# A nanobody against a mycobacterial ABM domain

An arginine stands on one helix of this ABM domain-containing protein from Mycobacteriaceae, offering a long aliphatic stem and a charged tip amid alanines and glutamates. That helix, its neighboring loops and a nearby strand formed the site for a designed nanobody. The structures and the effects on binding described here all came from computer modelling, not measurement.

Target sequence: MAITVLLELRFKPESVAAARELFGRALQDTRNFEGNLVTDVIIDEADEAHWIIYERWDSVEHDEAYRAFRAAEGRLVDLPALLAEPAVKTRYLDSDV

Starting nanobody sequence: QVQLQESGGGLVQAGGSLRLSCAASAADFSSYYMGWYRQAPGKERAAAAAAAPSGITNAADSVKGRFTISRDNAKNTVYLQMNSLKPEDTAVYYCAAKPANRISFAYWGQGTQVTVSS

Modelled complex:
């Protein structure tokens, strides 16, 4: 069952350019990962350092496999230094409302 | 609050095996991603393996096929089975935990030394 993940990122203002470079490379892996249906970067109109990564995955298991990859082989070692606060990841179910 | 304590490190000959354990004090252990990291002398700490809440795993290419992470949610314990050990596996090994709603590991053990002699 397909699911949505929102990854909320708040970068240090001076790190936005570095964040664009990092995610430009990193999201190639994300978009090619088994079960990724959509990956989009959307940016707060009022704050260029505030991003949401919108992702759709074919199942919870595909999301978990991707996160395990980012916790080991695919770790983004440079990302924590760019953040003003810890990133927040939330998984959402579809609704018929 | 998560506290992590590694055990099982030691001296082993190349080609040998070792099993590391990590005891976690966490009310909701089954919801965490667990990981094993290692830091060799003069190097940055690097990920070795990770396990999702469901038990889905990933391992760094340098240890894939030799190291296996596993978890026992009933015992709040994560393991690293290390086979076919090489001198370059010599490092301090750290257990780590990450809440599922975060992308960075937040909780770290004190580490256990693994030394592989030739």
């Amino acid at each position: 069952m397909a699911i949505t993940v929102l990854l909320e990122l708040r970068f240090k203002p001076e790190s936005v350019a570095a964040a664009r470079e990092l995610f430009g490379r990193a999201l190639q892996d994300t978009r090619n990962f088994e079960g990724n249906l959509v990956t989009d970067v959307i940016i707060d109109e009022a704050d260029e350092a505030h991003w949401i990564i919108y992702e759709r995955w074919d199942s919870v298991e595909h999301d978990e496999a991707y996160r395990a990859f980012r916790a080991a082989e695919g770790r983004l070692v440079d990302l924590p230094a760019l953040l003003a606060e810890p990133a927040v990841k939330t998984r959402y179910l579809d609704s018929d409302v | 609050q998560v506290q992590l304590q590694e055990s099982g490190g030691g001296l082993v000959q190349a080609g040998g095996s070792l099993r590391l354990s990590c005891a976690a004090s966490a009310a909701d252990f089954s919801s965490y991603y667990m990981g094993w990291y290692r830091q060799a002398p003069g190097k940055e700490r690097a990920a070795a393996a990770a396990a999702a809440p469901s038990g889905i795993t990933n391992a760094a290419d340098s240890v894939k096929g030799r190291f296996t992470i596993s978890r026992d949610n009933a015992k709040n314990t994560v393991y690293l089975q290390m086979n076919s050990l090489k001198p370059e596996d010599t490092a301090v090994y750290y257990c780590a935990a990450k809440p599922a709603n975060r992308i960075s590991f937040a909780y770290w053990g004190q580490g256990t030394q693994v030394t592989v002699s030739s």

Residues are numbered sequentially along each chain, without an antibody numbering scheme. The starting design was the first lead, and each candidate was made from the current lead and compared with it.

## Valine in place of Thr57

The first candidate put valine in place of Thr57, a CDR2 residue that only grazed the target's Ala68. It underperformed in silico and was dropped. Valine made the same marginal contact. It resembles threonine in shape but has no hydroxyl, so the position may have preferred some polarity.

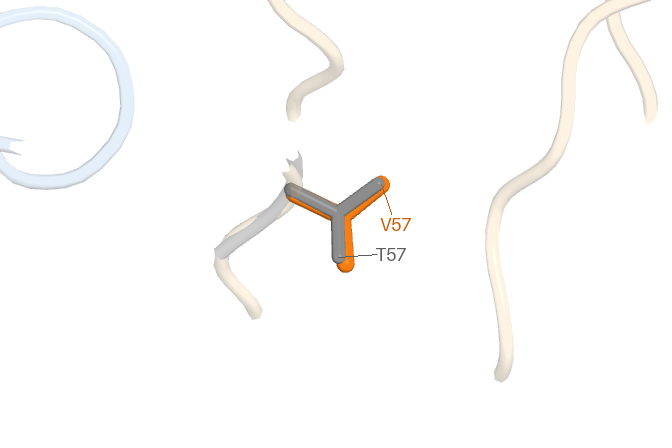
Valine in place of Thr57, with no target residue near enough to draw; close-ups show old side chains in gray, new ones in orange and target residues in blue. In every panel, a dashed line is a polar contact in that particular model; the text goes by what most predictions agree on, which may be fewer bonds.

## Serine in place of Thr57

The same threonine, at the fringe of the target's Ala68, next became serine. The modelled interaction got stronger, and this candidate became the current lead. Serine still only brushed Ala68, and the nanobody's Tyr37 lost its hydrogen bond to the target's Ala71 backbone, so the contacts did not explain the gain. Perhaps the loop preferred a hydroxyl on an unbranched side chain.

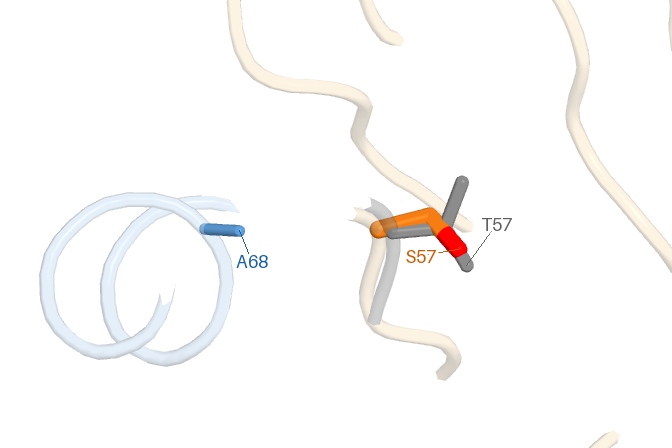
Serine in place of Thr57, with the target's Ala68.

## Tryptophan in place of Tyr33

Tyr33 in CDR1 lay against the target's helical arginine, Arg67. Tryptophan in its place was predicted to weaken binding, and tyrosine stayed. The indole kept that contact and also reached Ala68, but the extra surface brought no benefit, possibly because the larger ring fitted the helix less comfortably.

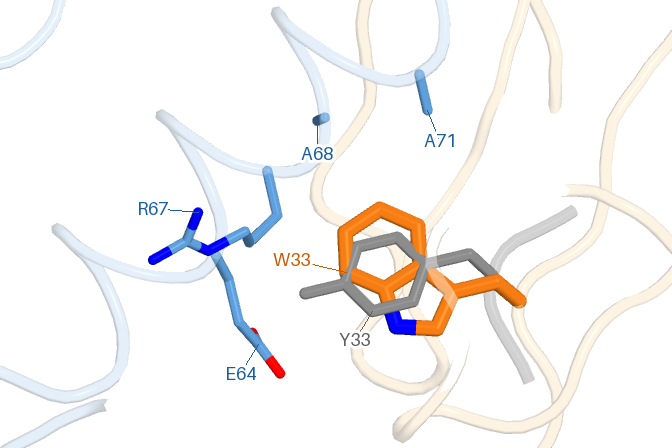
Tryptophan in place of Tyr33, with the target's Glu64, Arg67, Ala68 and Ala71.

## Lysine in place of Ile56

This candidate carried lysine in place of Ile56, which packed from CDR2 against the target's Glu61, Glu64 and Ala65. The calculation strongly disfavored it, and no reliable binding arrangement emerged. Although nearby glutamates might seem to invite a positive charge, isoleucine probably served by covering the alanine and the acids' nonpolar stems.

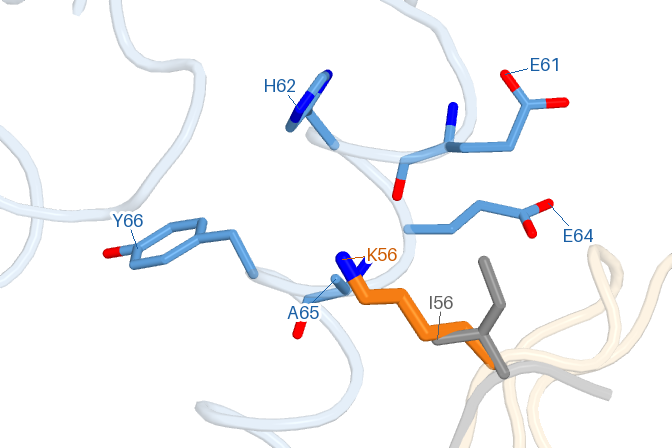
Lysine in place of Ile56, laid onto the lead's pose near the target's Glu61, Glu64 and Ala65.

## Aspartate in place of Tyr33 and glutamate in place of Pro53

Two acids entered together: aspartate in place of Tyr33, which rested on the target's Arg67, and glutamate in place of CDR2's Pro53, which skimmed the target's Glu64. The pair was predicted to destabilize the complex severely, and the model could not place the nanobody with confidence. Loss of the aromatic ring, loss of proline's rigidity or repulsion from Glu64 could each have contributed.

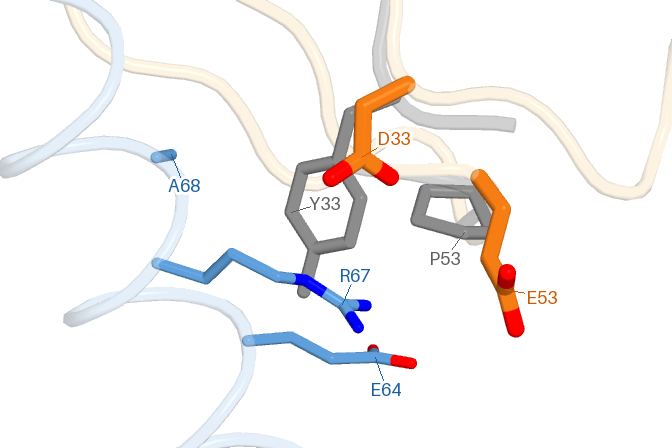
Aspartate in place of Tyr33 and glutamate in place of Pro53, with the target's Glu64, Arg67 and Ala68.

## Arginine in place of Ala52 and glycine in place of Phe105

Ala52 in CDR2 sat against the target's Glu64, and Phe105 in CDR3 against its Ala71. With arginine and glycine in their respective places, the modelled interaction got much weaker and had no dependable geometry. Arginine may have crowded the helix, while glycine removed a packing surface and probably loosened CDR3. Their effects could not be separated.

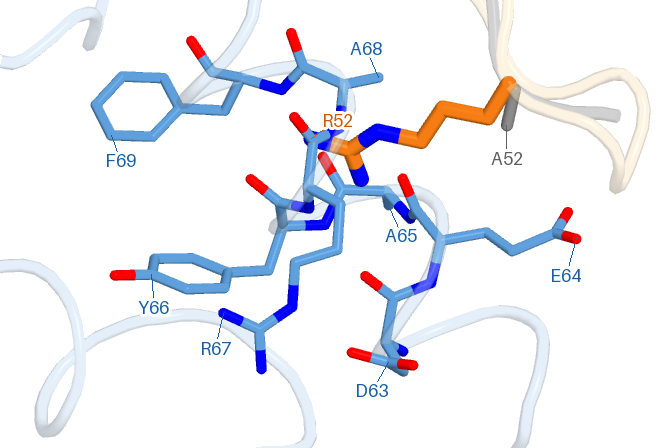
Arginine in place of Ala52, laid onto the lead's pose near the target's Glu64, Arg67 and Ala68.

## Methionine in place of Asn101

Asn101 in CDR3 formed a backbone-to-backbone hydrogen bond with Lys89 on the target's strand. The candidate with methionine in its place underperformed badly in silico, and its position on the target was uncertain. Methionine has the same main-chain atoms, so its longer side chain may have disturbed the loop's approach to the strand.

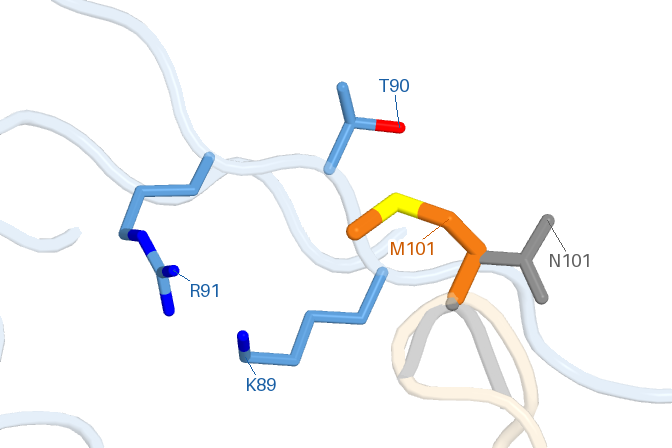
Methionine in place of Asn101, laid onto the lead's pose beside the target's Lys89, Thr90 and Arg91.

## Asparagine in place of Pro53

Here the only mutation was asparagine in place of Pro53, a residue in glancing contact with the target's Glu64. It was predicted to weaken binding greatly, and no convincing complex was obtained. So large an effect from so light a contact suggested that proline's ring held CDR2 in shape, which would also fit the earlier result with glutamate.

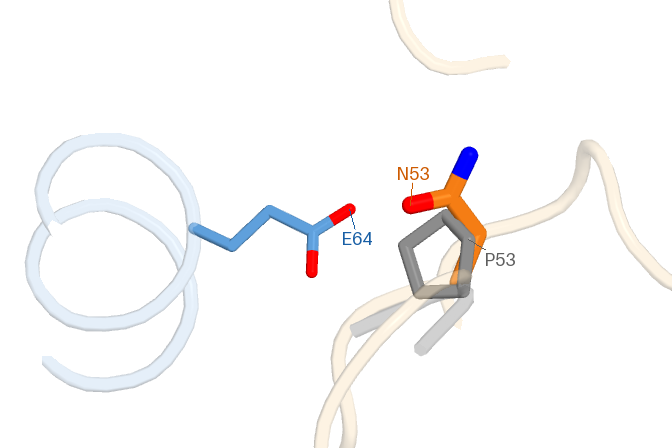
Asparagine in place of Pro53, laid onto the lead's pose next to the target's Glu64.

## Serine in place of Asn101

Serine was tried in place of Asn101, the backbone partner of the target's Lys89. Predicted binding was essentially unchanged, and the current lead stood. The main-chain hydrogen bond survived, suggesting that a short polar side chain was enough.

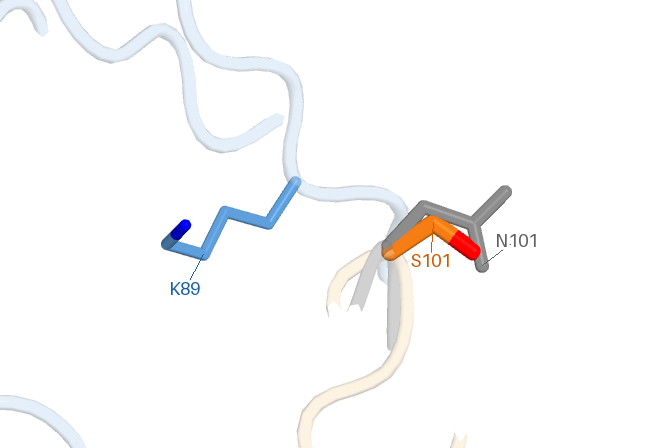
Serine in place of Asn101, with the target's Lys89.

## Glutamate in place of Arg102 and serine in place of Ala106

This CDR3 candidate combined glutamate in place of Arg102, which lightly touched the target's Pro86, Ala87 and Val88, with serine in place of Ala106, which had no lasting target contact. It outperformed the current lead in silico, and both mutations were carried forward. Glu102 merely grazed Ala87, and Ser106 remained off the interface. The contacts offered no explanation, and neither mutation could be credited alone.

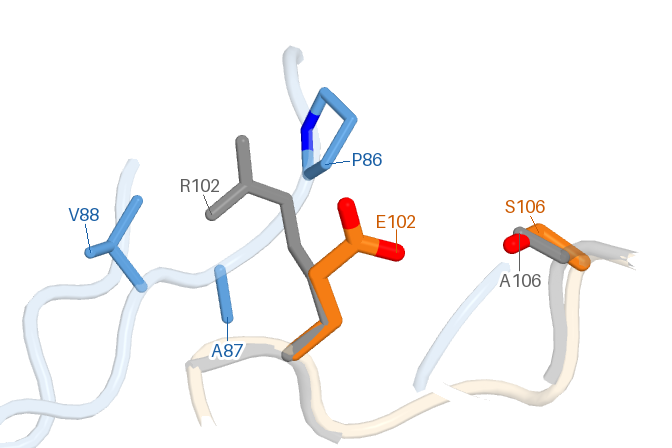
Glutamate in place of Arg102 and serine in place of Ala106, with the target's Pro86, Ala87 and Val88.

## Leucine in place of Ala50

Ala50 in CDR2 packed against the target's Ala71. Leucine in its place was heavily disfavored by the calculation, which found no trustworthy pose. Two alanines in contact allow a very close approach, and leucine's bulk probably held the surfaces apart.

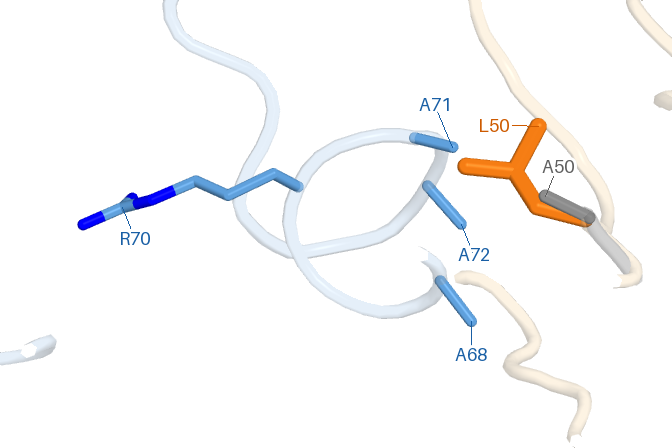
Leucine in place of Ala50, laid onto the lead's pose near the target's Ala68, Ala71 and Ala72.

## Proline in place of Ala100 and serine in place of Asn101

Proline in place of Ala100 accompanied serine in place of Asn101. In the current lead, the alanine brushed the target's Lys89 and the asparagine bonded to its backbone. The modelled interaction stayed about as strong, and the pair was not adopted. Both contacts persisted, so CDR3 apparently accommodated proline without benefiting from it.

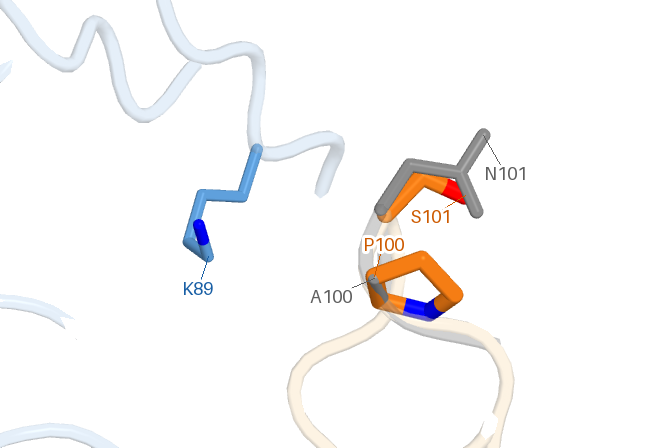
Proline in place of Ala100 and serine in place of Asn101, with the target's Lys89.

## Serine in place of Asn101, alongside Glu102 and Ser106

Serine in place of Asn101, which paired with the target's Lys89, was then tested alone in the current lead. The calculation showed no real preference, so asparagine remained. The backbone hydrogen bond again held, apparently without any need for asparagine's amide.

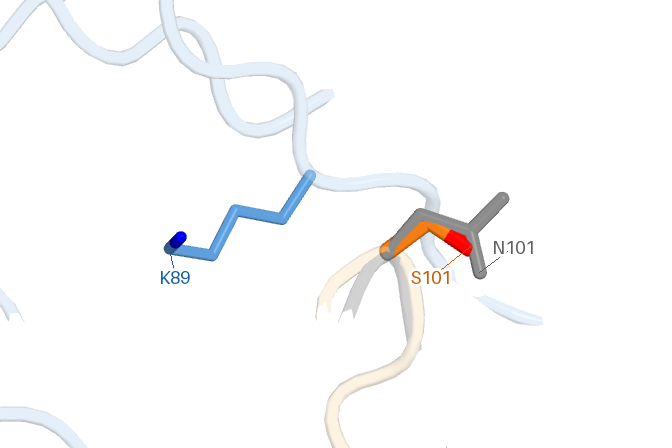
Serine in place of Asn101, beside the target's Lys89.

## Methionine in place of Ser54 and glutamine in place of Asn101

Ser54 in CDR2 hydrogen-bonded to the target's Glu64, and Asn101 to the backbone of its Lys89. Methionine in place of the former and glutamine in place of the latter were together predicted to destabilize the complex markedly.

Met54 spread over the target's Val60, Glu61 and Glu64, bonding to Glu64 through its own backbone, and Pro53 settled against Glu64 too. Gln101 kept the bond to Lys89. The cost may have come from losing serine's hydroxyl, a good partner for a carboxylate, or from again lengthening side chain 101.

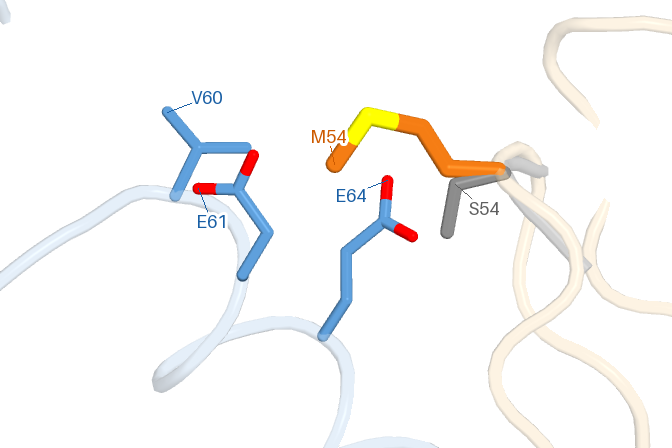
Methionine in place of Ser54, with the target's Val60, Glu61 and Glu64.

## Phenylalanine in place of Lys98 and serine in place of Asn101

This candidate had phenylalanine in place of Lys98, a CDR3 residue with no steady hold on the target, and serine in place of Asn101, the partner of the target's Lys89. It was predicted to strengthen binding and became the current lead.

Phe98 packed against the target's Ala71 and Arg75, while Ser101 kept the backbone bond. The nanobody's Tyr33 reached Ala68, and its Tyr37 exchanged packing on Arg75 for hydrogen bonds to the backbones of Ala71 and Ala72. Its Asn58 gave up packing on Ala72 and a bond to the Glu73 backbone. Because serine alone had been neutral in the same lead, phenylalanine probably supplied the gain, covering a methyl group and an arginine's stem while removing a positive charge near that arginine.

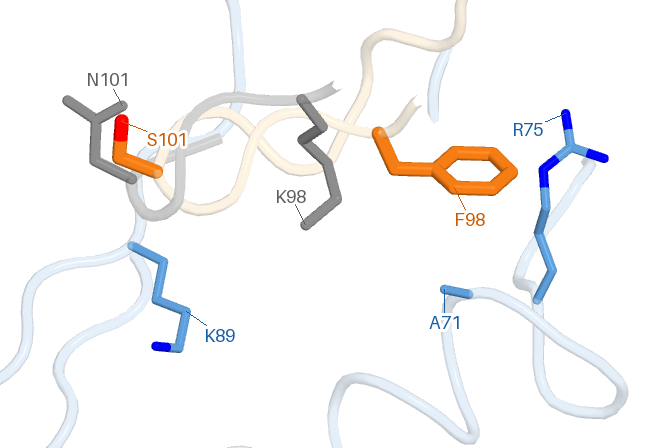
Phenylalanine in place of Lys98 and serine in place of Asn101, with the target's Ala71, Arg75 and Lys89.

## Glutamate in place of Ile103

Ile103 in CDR3 nestled against the target's Leu7, Ala87 and Lys89 and shared a backbone hydrogen bond with Ala87. With glutamate in its place, the modelled interaction got far weaker, and isoleucine was retained.

Glu103 still touched Leu7 and Lys89 and formed a salt bridge with the target's Arg67, but both contacts with Ala87 disappeared. The nanobody's Asn58 regained its packing on Ala72, while Tyr37 lost its bond there. The ion pair probably could not repay the cost of putting a carboxylate in a largely nonpolar recess and losing the backbone pairing.

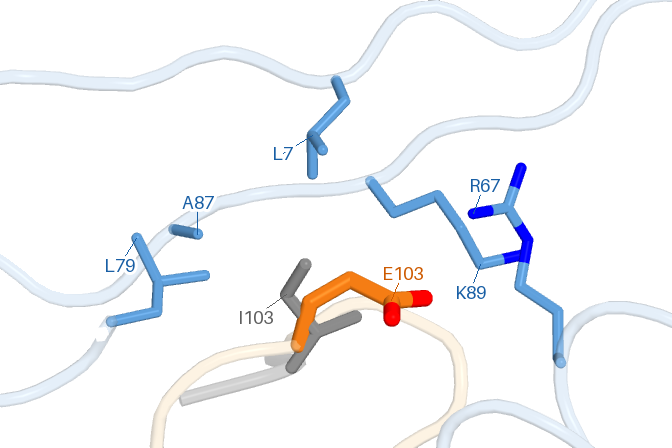
Glutamate in place of Ile103, with the target's Leu7, Arg67, Leu79, Ala87 and Lys89.

## What the target asked of a binder

The best design carried Ser57, Phe98, Ser101, Glu102 and Ser106. It far outperformed the starting nanobody in silico, and its interface was predicted with confidence.

Final nanobody sequence: QVQLQESGGGLVQAGGSLRLSCAASAADFSSYYMGWYRQAPGKERAAAAAAAPSGISNAADSVKGRFTISRDNAKNTVYLQMNSLKPEDTAVYYCAAFPASEISFSYWGQGTQVTVSS

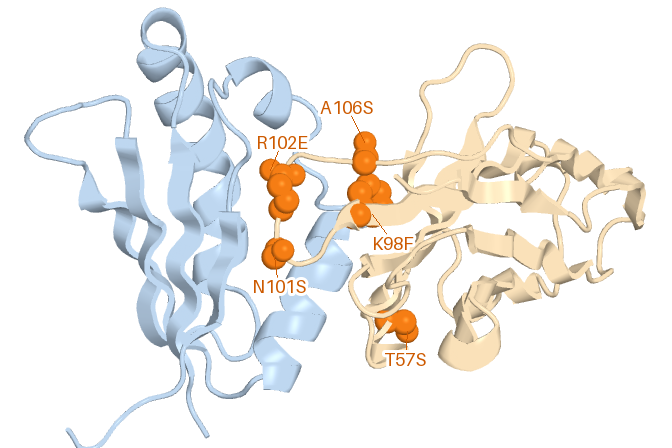
The final complex, with the target in pale blue, the nanobody in pale orange and the side chains that differ from the start as orange spheres.

Along the target's helix, the predictions favored a close fit: small residues at nanobody positions 50 and probably 52, tyrosine at 33 over Arg67, and isoleucine at 56 across Glu61, Glu64 and Ala65. They supported proline at 53, serine at 57 and, less directly, a hydroxyl at 54 for Glu64. Toward the helix's end, they favored an aromatic ring at 98 against Ala71 and Arg75, with Tyr37 bonding to the target's backbone nearby.

At the strand, the preferred design paired its main chain with Lys89 and Ala87, using a short polar residue at 101 and a hydrophobic one at 103. Its Glu102, introduced together with Ser106, ended up against the target's Pro86 and bonded to the Ala87 backbone.

The predictions argued against extra bulk at 33 or 50, long side chains at 101, replacing Pro53, and trading either Ile56 or Ile103 for a charge, even with an opposite charge close by on the target.